A phenylalanine on one of the helices of ribosomal silencing factor RsfS, here from an unclassified Acidobacteriota, is the landmark of our site. The starting binder, an antibody Fv, reaches its ring with loops from both VH and VL.

The target: MRLPVPLDVAVRAALGRKAEDVVVLDLRKAADFADYFVLISGGNQRQLVAIADAVLDALRAEGRRPGHLAGYPRQEWILLDYGGFVVHVFTPRTRAFYDLERLWGGATRVEVAG

The starting design: VH: QITLKESGPTLVKPTQTLTLTCTFSGFSINPGMDLFSWIRQPPGKALEWLALIFLYGDNSNNPSLKSRLTVTKDTSKNQVVLTMTNMDPVDTATYYCARFEFPEGFTYWGQGTLVTVSS VL: DIQMTQSPSSLSTSVGDRVTITCRASQGDIDYPAWYQQKPGKAPKLLIYETSTLYSGVASRFSGSGSGTDFTFTISSLQPEDVATYFCQQYRGLQFTFGQGTKLEIK

This is the structural model for those sequences.
Amino acid sequence: MRLPVPLDVAVRAALGRKAEDVVVLDLRKAADFADYFVLISGGNQRQLVAIADAVLDALRAEGRRPGHLAGYPRQEWILLDYGGFVVHVFTPRTRAFYDLERLWGGATRVEVAG
Amino acid sequence: QITLKESGPTLVKPTQTLTLTCTFSGFSINPGMDLFSWIRQPPGKALEWLALIFLYGDNSNNPSLKSRLTVTKDTSKNQVVLTMTNMDPVDTATYYCARFEFPEGFTYWGQGTLVTVSS
Amino acid sequence: DIQMTQSPSSLSTSVGDRVTITCRASQGDIDYPAWYQQKPGKAPKLLIYETSTLYSGVASRFSGSGSGTDFTFTISSLQPEDVATYFCQQYRGLQFTFGQGTKLEIK
């Protein structure tokens, strides 16, 4: 399954910063507030910021700015809200705790092409 | 500065439905990301967790109260709302709104509002 | 559901004394507990999280330890401003349980 171009850009930027466990959830049939979640793990708080910044920079080059961003002070979970999709960058323990994949278990998991 | 404030009725009759609103504010808060919780404390007794509001997903409710609790959210107004049906005198408590932060826990609390359930 | 049992339920001691409060979980598969201080008429205040980590701004006389199902909260030298009720709390899978509290008073 092909990812929409902005999601593919975000995923590639994250992988370029050695992001792990990248998952895309298709929420179009499960929620009203977003079409996709992009879930990304970084190894530590510093890498979270590096990944998030890389995603921001790559999407800015595509003419896209987030409507909202959060989580930079705590660096446990950074959220980049682009409206139609939301990028989530977590430490592994924070991702396991919140477990958005389980909370949205009815959403379709989209395979990420490398 | 992050602040939370509970508002709603202070007196409710048995069988009535309680509706409480938590209004939050603070620079750099993202209500779509942050977790909020309702926690109550009967006078002189232990804190009892009621619900955790996860703004990008389903809420987590205390199983013992699940059938009576509804939690809703309005991110445009920076509000989370607790609705609790069929109130009883044993539900008399101070109701707190709190912000949950992993891994610390409930790092910010409102001042609480005492709700008395009596005839 | 996981139950948290605190001991003692109340404690009266002198300024300068060492205070120890224990909290026991009914099951061992829990996230690490947090400890809260609550003064009369006030909301709880987080002191310790993940068993032993002091929250920002918390005095170093407060400490926590434990493992498995048994956790301990300690005030190394009791101060007058420490008169409060203390609660342990755990969470697992976005569900939360508080201990019943320990009321601490000064003789």

Every structure and binding change below comes from a computer prediction, with nothing measured in the lab. Each round tests one edit on the working design, the best so far. Antibody residues carry a VH or VL label and are numbered sequentially along each chain; unlabelled residues, like that landmark Phe97, belong to the target.

Q: VH Phe100, in CDR-H3, rests against Phe97. What's the predicted effect of VH F100Y on binding?

A: Negative. The variant has no reliable pose to inspect. The added hydroxyl may be awkward to accommodate in this version of the interface.

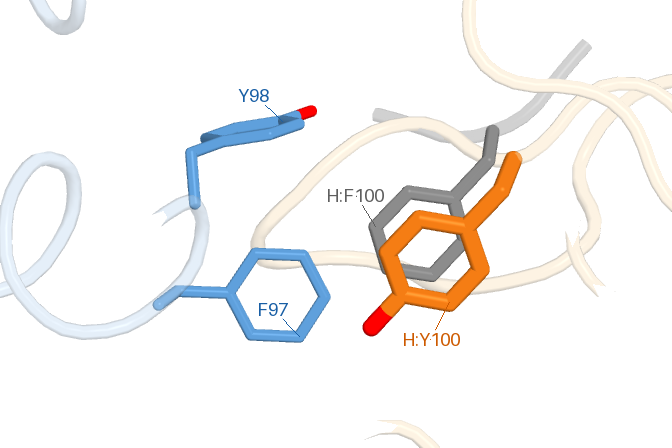
VH F100Y beside Phe97 and Tyr98, with the old side chain gray, the new one orange and target residues blue. Here and below, any dashes link polar atoms that lie close in one sampled model; the text follows the consensus of the predictions, so the two can differ.

Q: VH Leu35, in CDR-H1, leans on Tyr98. What happens if we go with VH L35G?

A: Predicted binding gets weaker, and the antibody's placement is uncertain. Glycine has no side chain, so it probably leaves a gap beside the tyrosine ring.

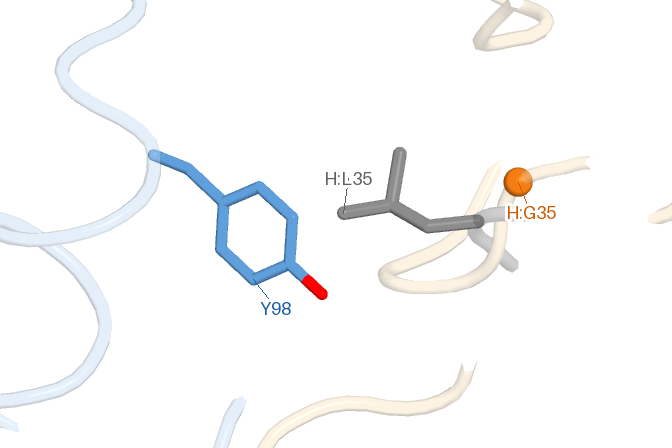
VH L35G beside Tyr98.

Q: VH Phe102, in CDR-H3, nestles among Arg93, Thr94, Phe97 and Tyr98, while its backbone hydrogen-bonds to Arg74. Is VH F102N an improvement?

A: No, it's a predicted step backward. No trustworthy pose emerges, but a small, polar asparagine seems unlikely to cover this stretch of helix as the ring does.

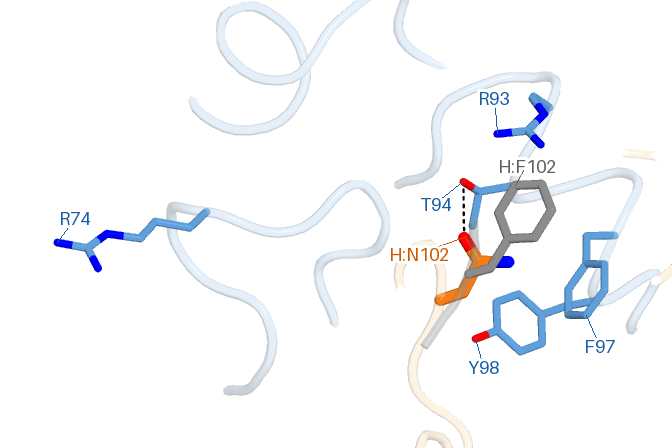
VH F102N with Arg74, Arg93, Thr94, Phe97 and Tyr98.

Q: Consider VH F102E, replacing that same helix-facing ring. Does it raise, lower or preserve binding?

A: It lowers predicted binding, again without a settled pose. Glutamate could in principle pair with the nearby arginines, but charge apparently cannot replace the ring's broad, nonpolar surface.

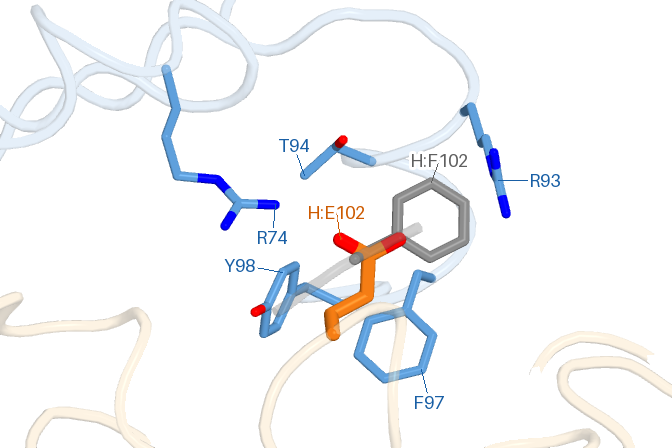
VH F102E with Arg74, Arg93, Thr94, Phe97 and Tyr98.

Q: VL Tyr91, in CDR-L3, also touches Phe97. Would VL Y91L be a gain or a loss?

A: Neither one, by the prediction. Leucine still meets Phe97, which suggests the contact doesn't need an aromatic partner. A tie leaves the working design unchanged.

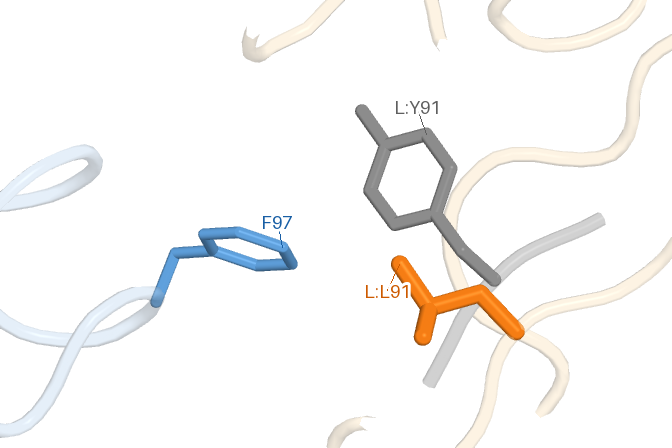
VL Y91L beside Phe97.

Q: VL Y91Q trades the same tyrosine against Phe97 for a polar amide. Does the variant lose or gain affinity?

A: Neither gain nor loss is predicted. Glutamine also reaches Phe97. Elsewhere, VH Asn30 slips off Ala70 and VH Met33 off Leu79, at no evident net cost.

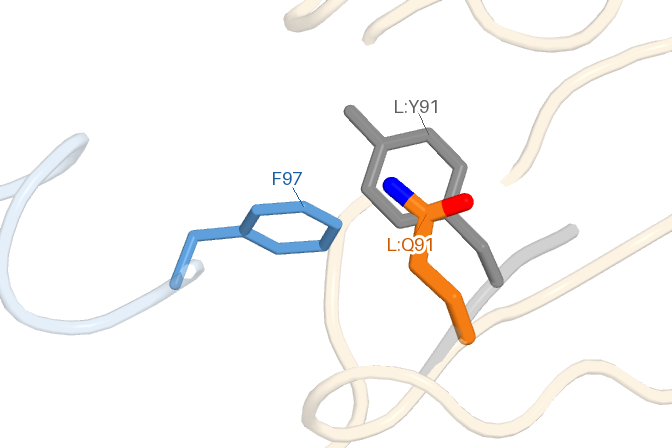
VL Y91Q beside Phe97.

Q: Staying with the tyrosine that touches Phe97, what's the predicted effect of VL Y91V?

A: Positive, and the edit joins the working design. Valine keeps the Phe97 contact, while VH Met33 leaves Leu79 and VH Pro103 eases away from Arg93. These contacts don't explain the gain. Perhaps a short, branched side chain fits better than the longer tyrosine, leucine or glutamine.

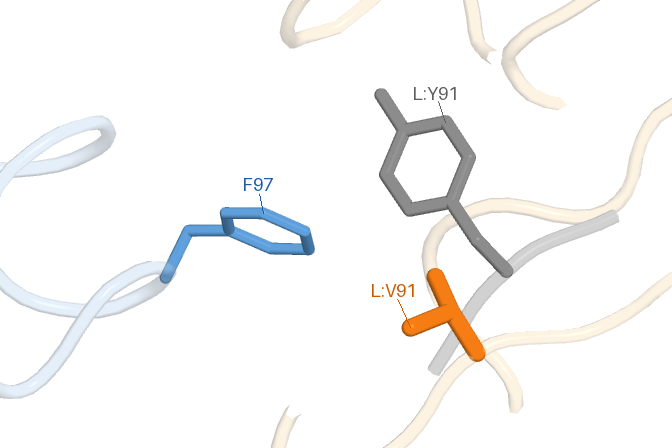
VL Y91V beside Phe97.

Q: VH Pro103, in CDR-H3, now only grazes Arg74 and Arg93. What happens with VH P103G?

A: Predicted binding gets much weaker, with no dependable pose. Proline restricts the backbone and glycine frees it, so the likely cost is the loop shape that positions neighbouring VH Phe102.

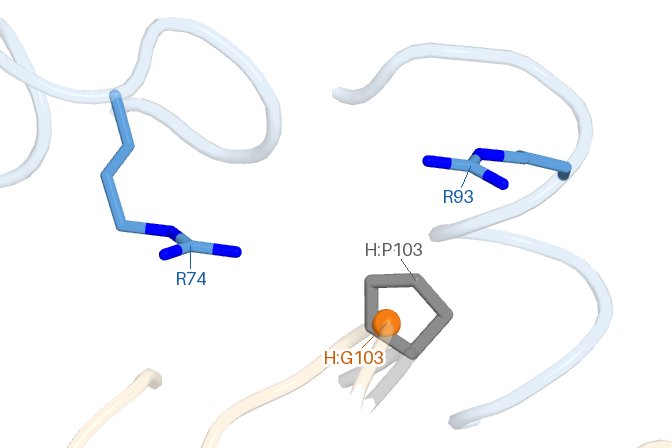
VH P103G laid onto the working design's pose, near Arg74 and Arg93.

Q: VH P103D puts an acid where that proline brushes Arg74 and Arg93. Is it an improvement?

A: No, it's a large step backward in the prediction, and the placement is again unclear. Like glycine, aspartate lacks proline's ring, which fits the idea that loop shape matters more here than complementary charge.

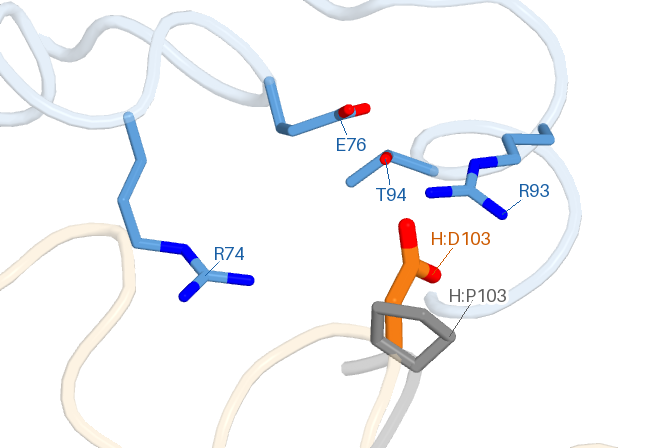
VH P103D laid onto the working design's pose, near Arg74, Glu76, Arg93 and Thr94.

Q: In the working design, VH Phe100 lies against both Phe97 and Tyr98. Does VH F100I raise, lower or preserve binding?

A: It sharply lowers predicted binding and leaves no clear pose. Isoleucine is hydrophobic too, so the position probably depends on the reach and flat face of a ring.

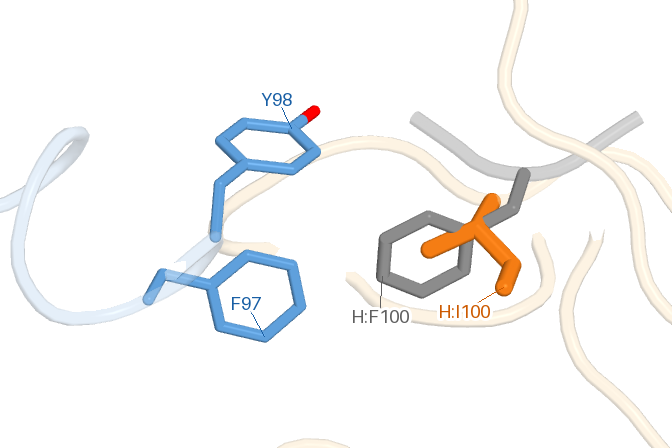
VH F100I beside Phe97 and Tyr98.

Q: This round repeats VH F100Y on the ring touching Phe97 and Tyr98, now with VL Val91 present. A gain or a loss?

A: Neither one is predicted, so phenylalanine stays. Tyrosine holds Phe97 but lets go of Tyr98. The same edit hurts in the starting design, so the smaller VL Val91 may leave room for the hydroxyl. An edit's effect can depend on its surroundings.

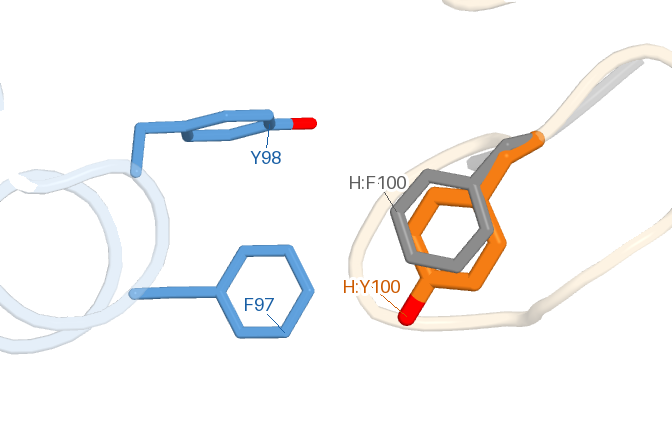
VH F100Y with Phe97 and Tyr98.

Q: VH Asp58, in CDR-H2, sits against Trp104. Does VH D58G lose or gain affinity?

A: It gains predicted affinity and is carried forward. Glycine hardly reaches Trp104, but VH Phe54 picks up Trp77, and VH Tyr56 settles against Phe37 and Val86. Removing a charge or freeing the backbone may let the loop sit better on this nonpolar patch.

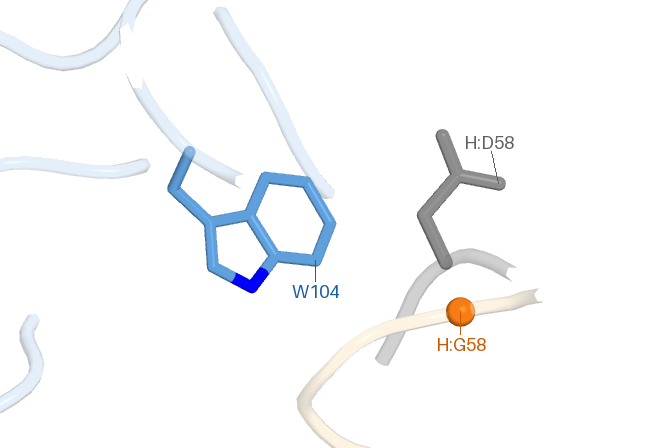
VH D58G beside Trp104.

Q: VH Met33, in CDR-H1, stretches across Ala70, Gly71, Trp77 and Leu79. What's the predicted effect of VH M33W?

A: Neutral, so methionine stays. Tryptophan keeps only Gly71 and Trp77, and VH Tyr56 loses its contact with His88 and a backbone hydrogen bond to Trp104. The extra bulk seems tolerated but brings no advantage.

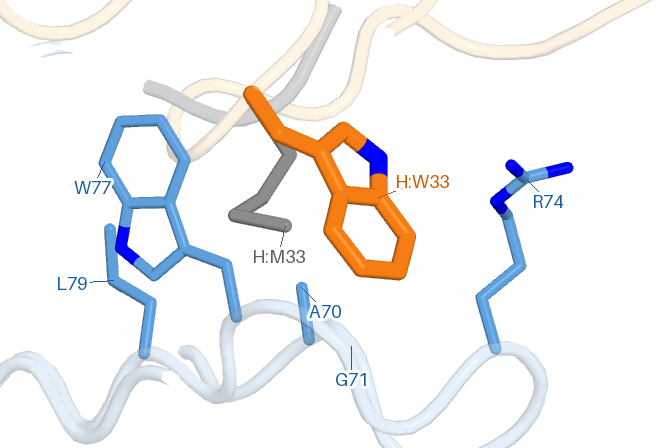
VH M33W with Ala70, Gly71, Arg74, Trp77 and Leu79.

Q: VL Leu94, in CDR-L3, tucks against Phe97 and Tyr98. What happens if we go with VL L94F?

A: Predicted binding gets weaker. Phenylalanine touches the same rings, but VH Phe54 loses Trp77. The larger side chain may nudge the rest of the interface out of position.

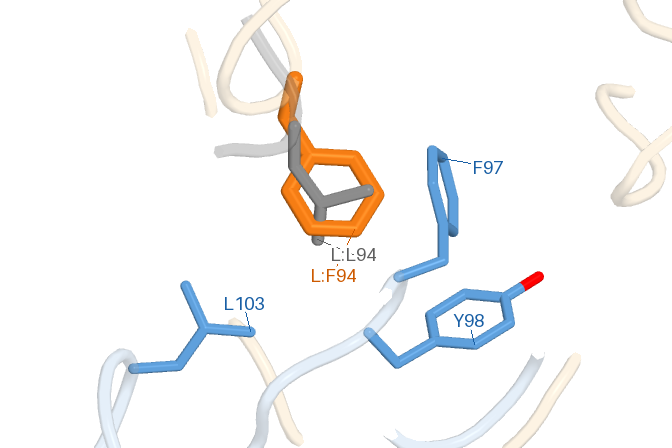
VL L94F with Phe97, Tyr98 and Leu103.

Q: VL L94S swaps that leucine on Phe97 and Tyr98 for a small, polar residue. Is it an improvement?

A: No, it's a predicted step backward. Serine hydrogen-bonds to the backbone of Tyr98 but gives up the packing against the rings. VH Tyr56 also loses Leu79, His88 and its backbone hydrogen bond to Trp104. Taken with the previous round, this suggests a preference for a medium-sized hydrophobic residue.

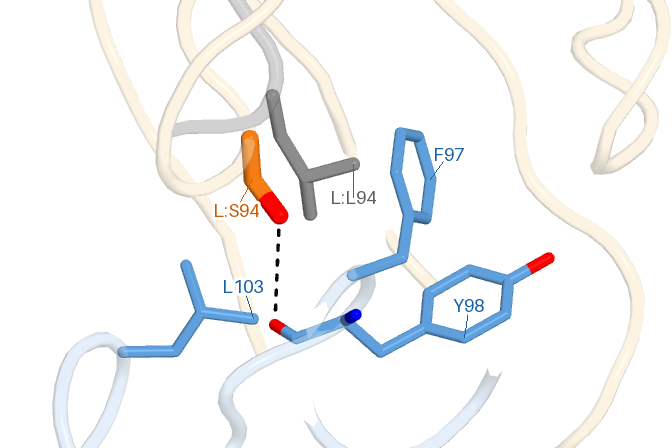
VL L94S with Phe97, Tyr98 and Leu103.

Q: VH Glu104, in CDR-H3, forms a salt bridge with Arg74. Does VH E104L raise, lower or preserve binding?

A: It preserves predicted binding, and glutamate stays. Leucine finds no consistent partner on the target, so the bridge seems to add little, as is common where water competes for the charges.

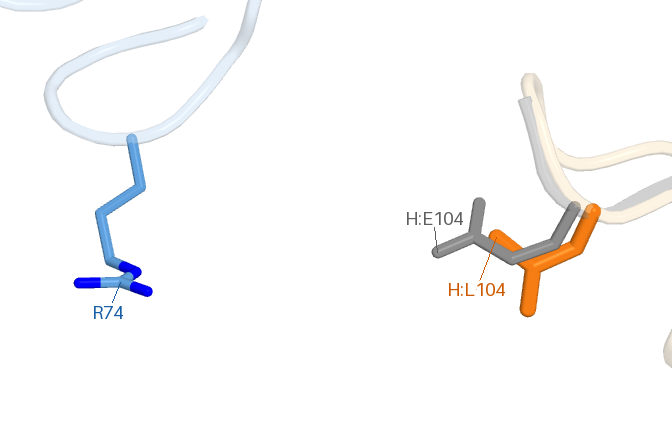
VH E104L beside Arg74.

Q: VH Phe54, in CDR-H2, contacts Trp77, Leu100 and Leu103. Would VH F54I be a gain or a loss?

A: A predicted gain, and the edit is kept. Isoleucine lies against Tyr98 and Leu103, while VH Leu55 takes up Trp77 and VH Phe100 regains Tyr98. VH Tyr56 gives up His88 and its backbone hydrogen bond to Trp104. The smaller side chain plausibly lets its neighbours fit more snugly, outweighing those losses.

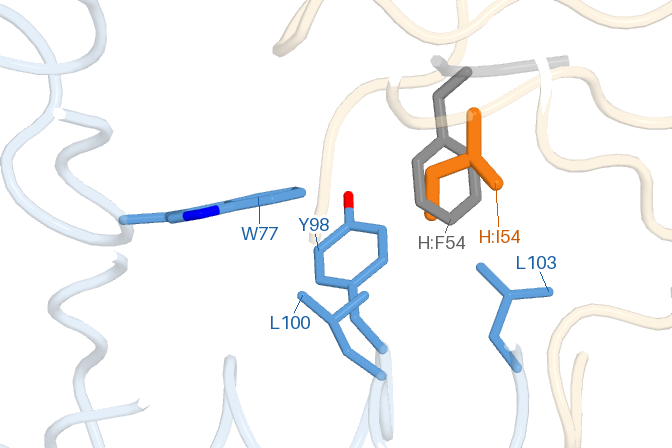
VH F54I with Trp77, Tyr98, Leu100 and Leu103.

The best design overall combines VL Y91V, VH D58G and VH F54I. It is predicted to bind far better than the start, though confidence in its modelled interface is only moderate.

The final design: VH: QITLKESGPTLVKPTQTLTLTCTFSGFSINPGMDLFSWIRQPPGKALEWLALIILYGGNSNNPSLKSRLTVTKDTSKNQVVLTMTNMDPVDTATYYCARFEFPEGFTYWGQGTLVTVSS VL: DIQMTQSPSSLSTSVGDRVTITCRASQGDIDYPAWYQQKPGKAPKLLIYETSTLYSGVASRFSGSGSGTDFTFTISSLQPEDVATYFCQQVRGLQFTFGQGTKLEIK

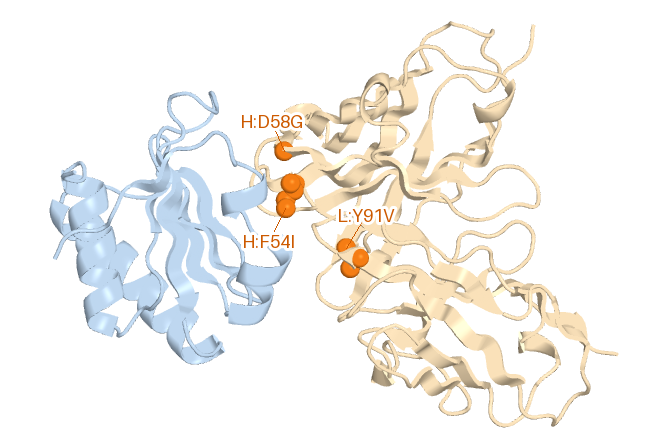
The whole final complex, with the target pale blue, the binder pale orange and side chains that differ from the start as orange spheres.

So what does RsfS want from a binder? The predictions favor close, nonpolar cover over Phe97 and Tyr98: rings at VH positions 100 and 102, leucines at VH 35 and VL 94, and a compact valine at VL 91. They also favor proline at VH 103, probably for loop shape.

In CDR-H2 they prefer VH Ile54 and VH Gly58, with VH Leu55 and VH Tyr56 lying across the strands around Phe37. The final model also pairs VH Asn30 with His68, VH Tyr56 with Asp81 and VL Glu50 with Arg93, though no round tests these polar contacts directly. VH 33 tolerates tryptophan, and VH 104 can do without its salt bridge.

The predictions argue against making VH Phe102 polar, removing the ring at VH 100, loosening the backbone at VH 103, stripping the side chain from VH 35, or making VL 94 bulkier or small and polar. At this site, they appear to reward fit over added bulk or charge.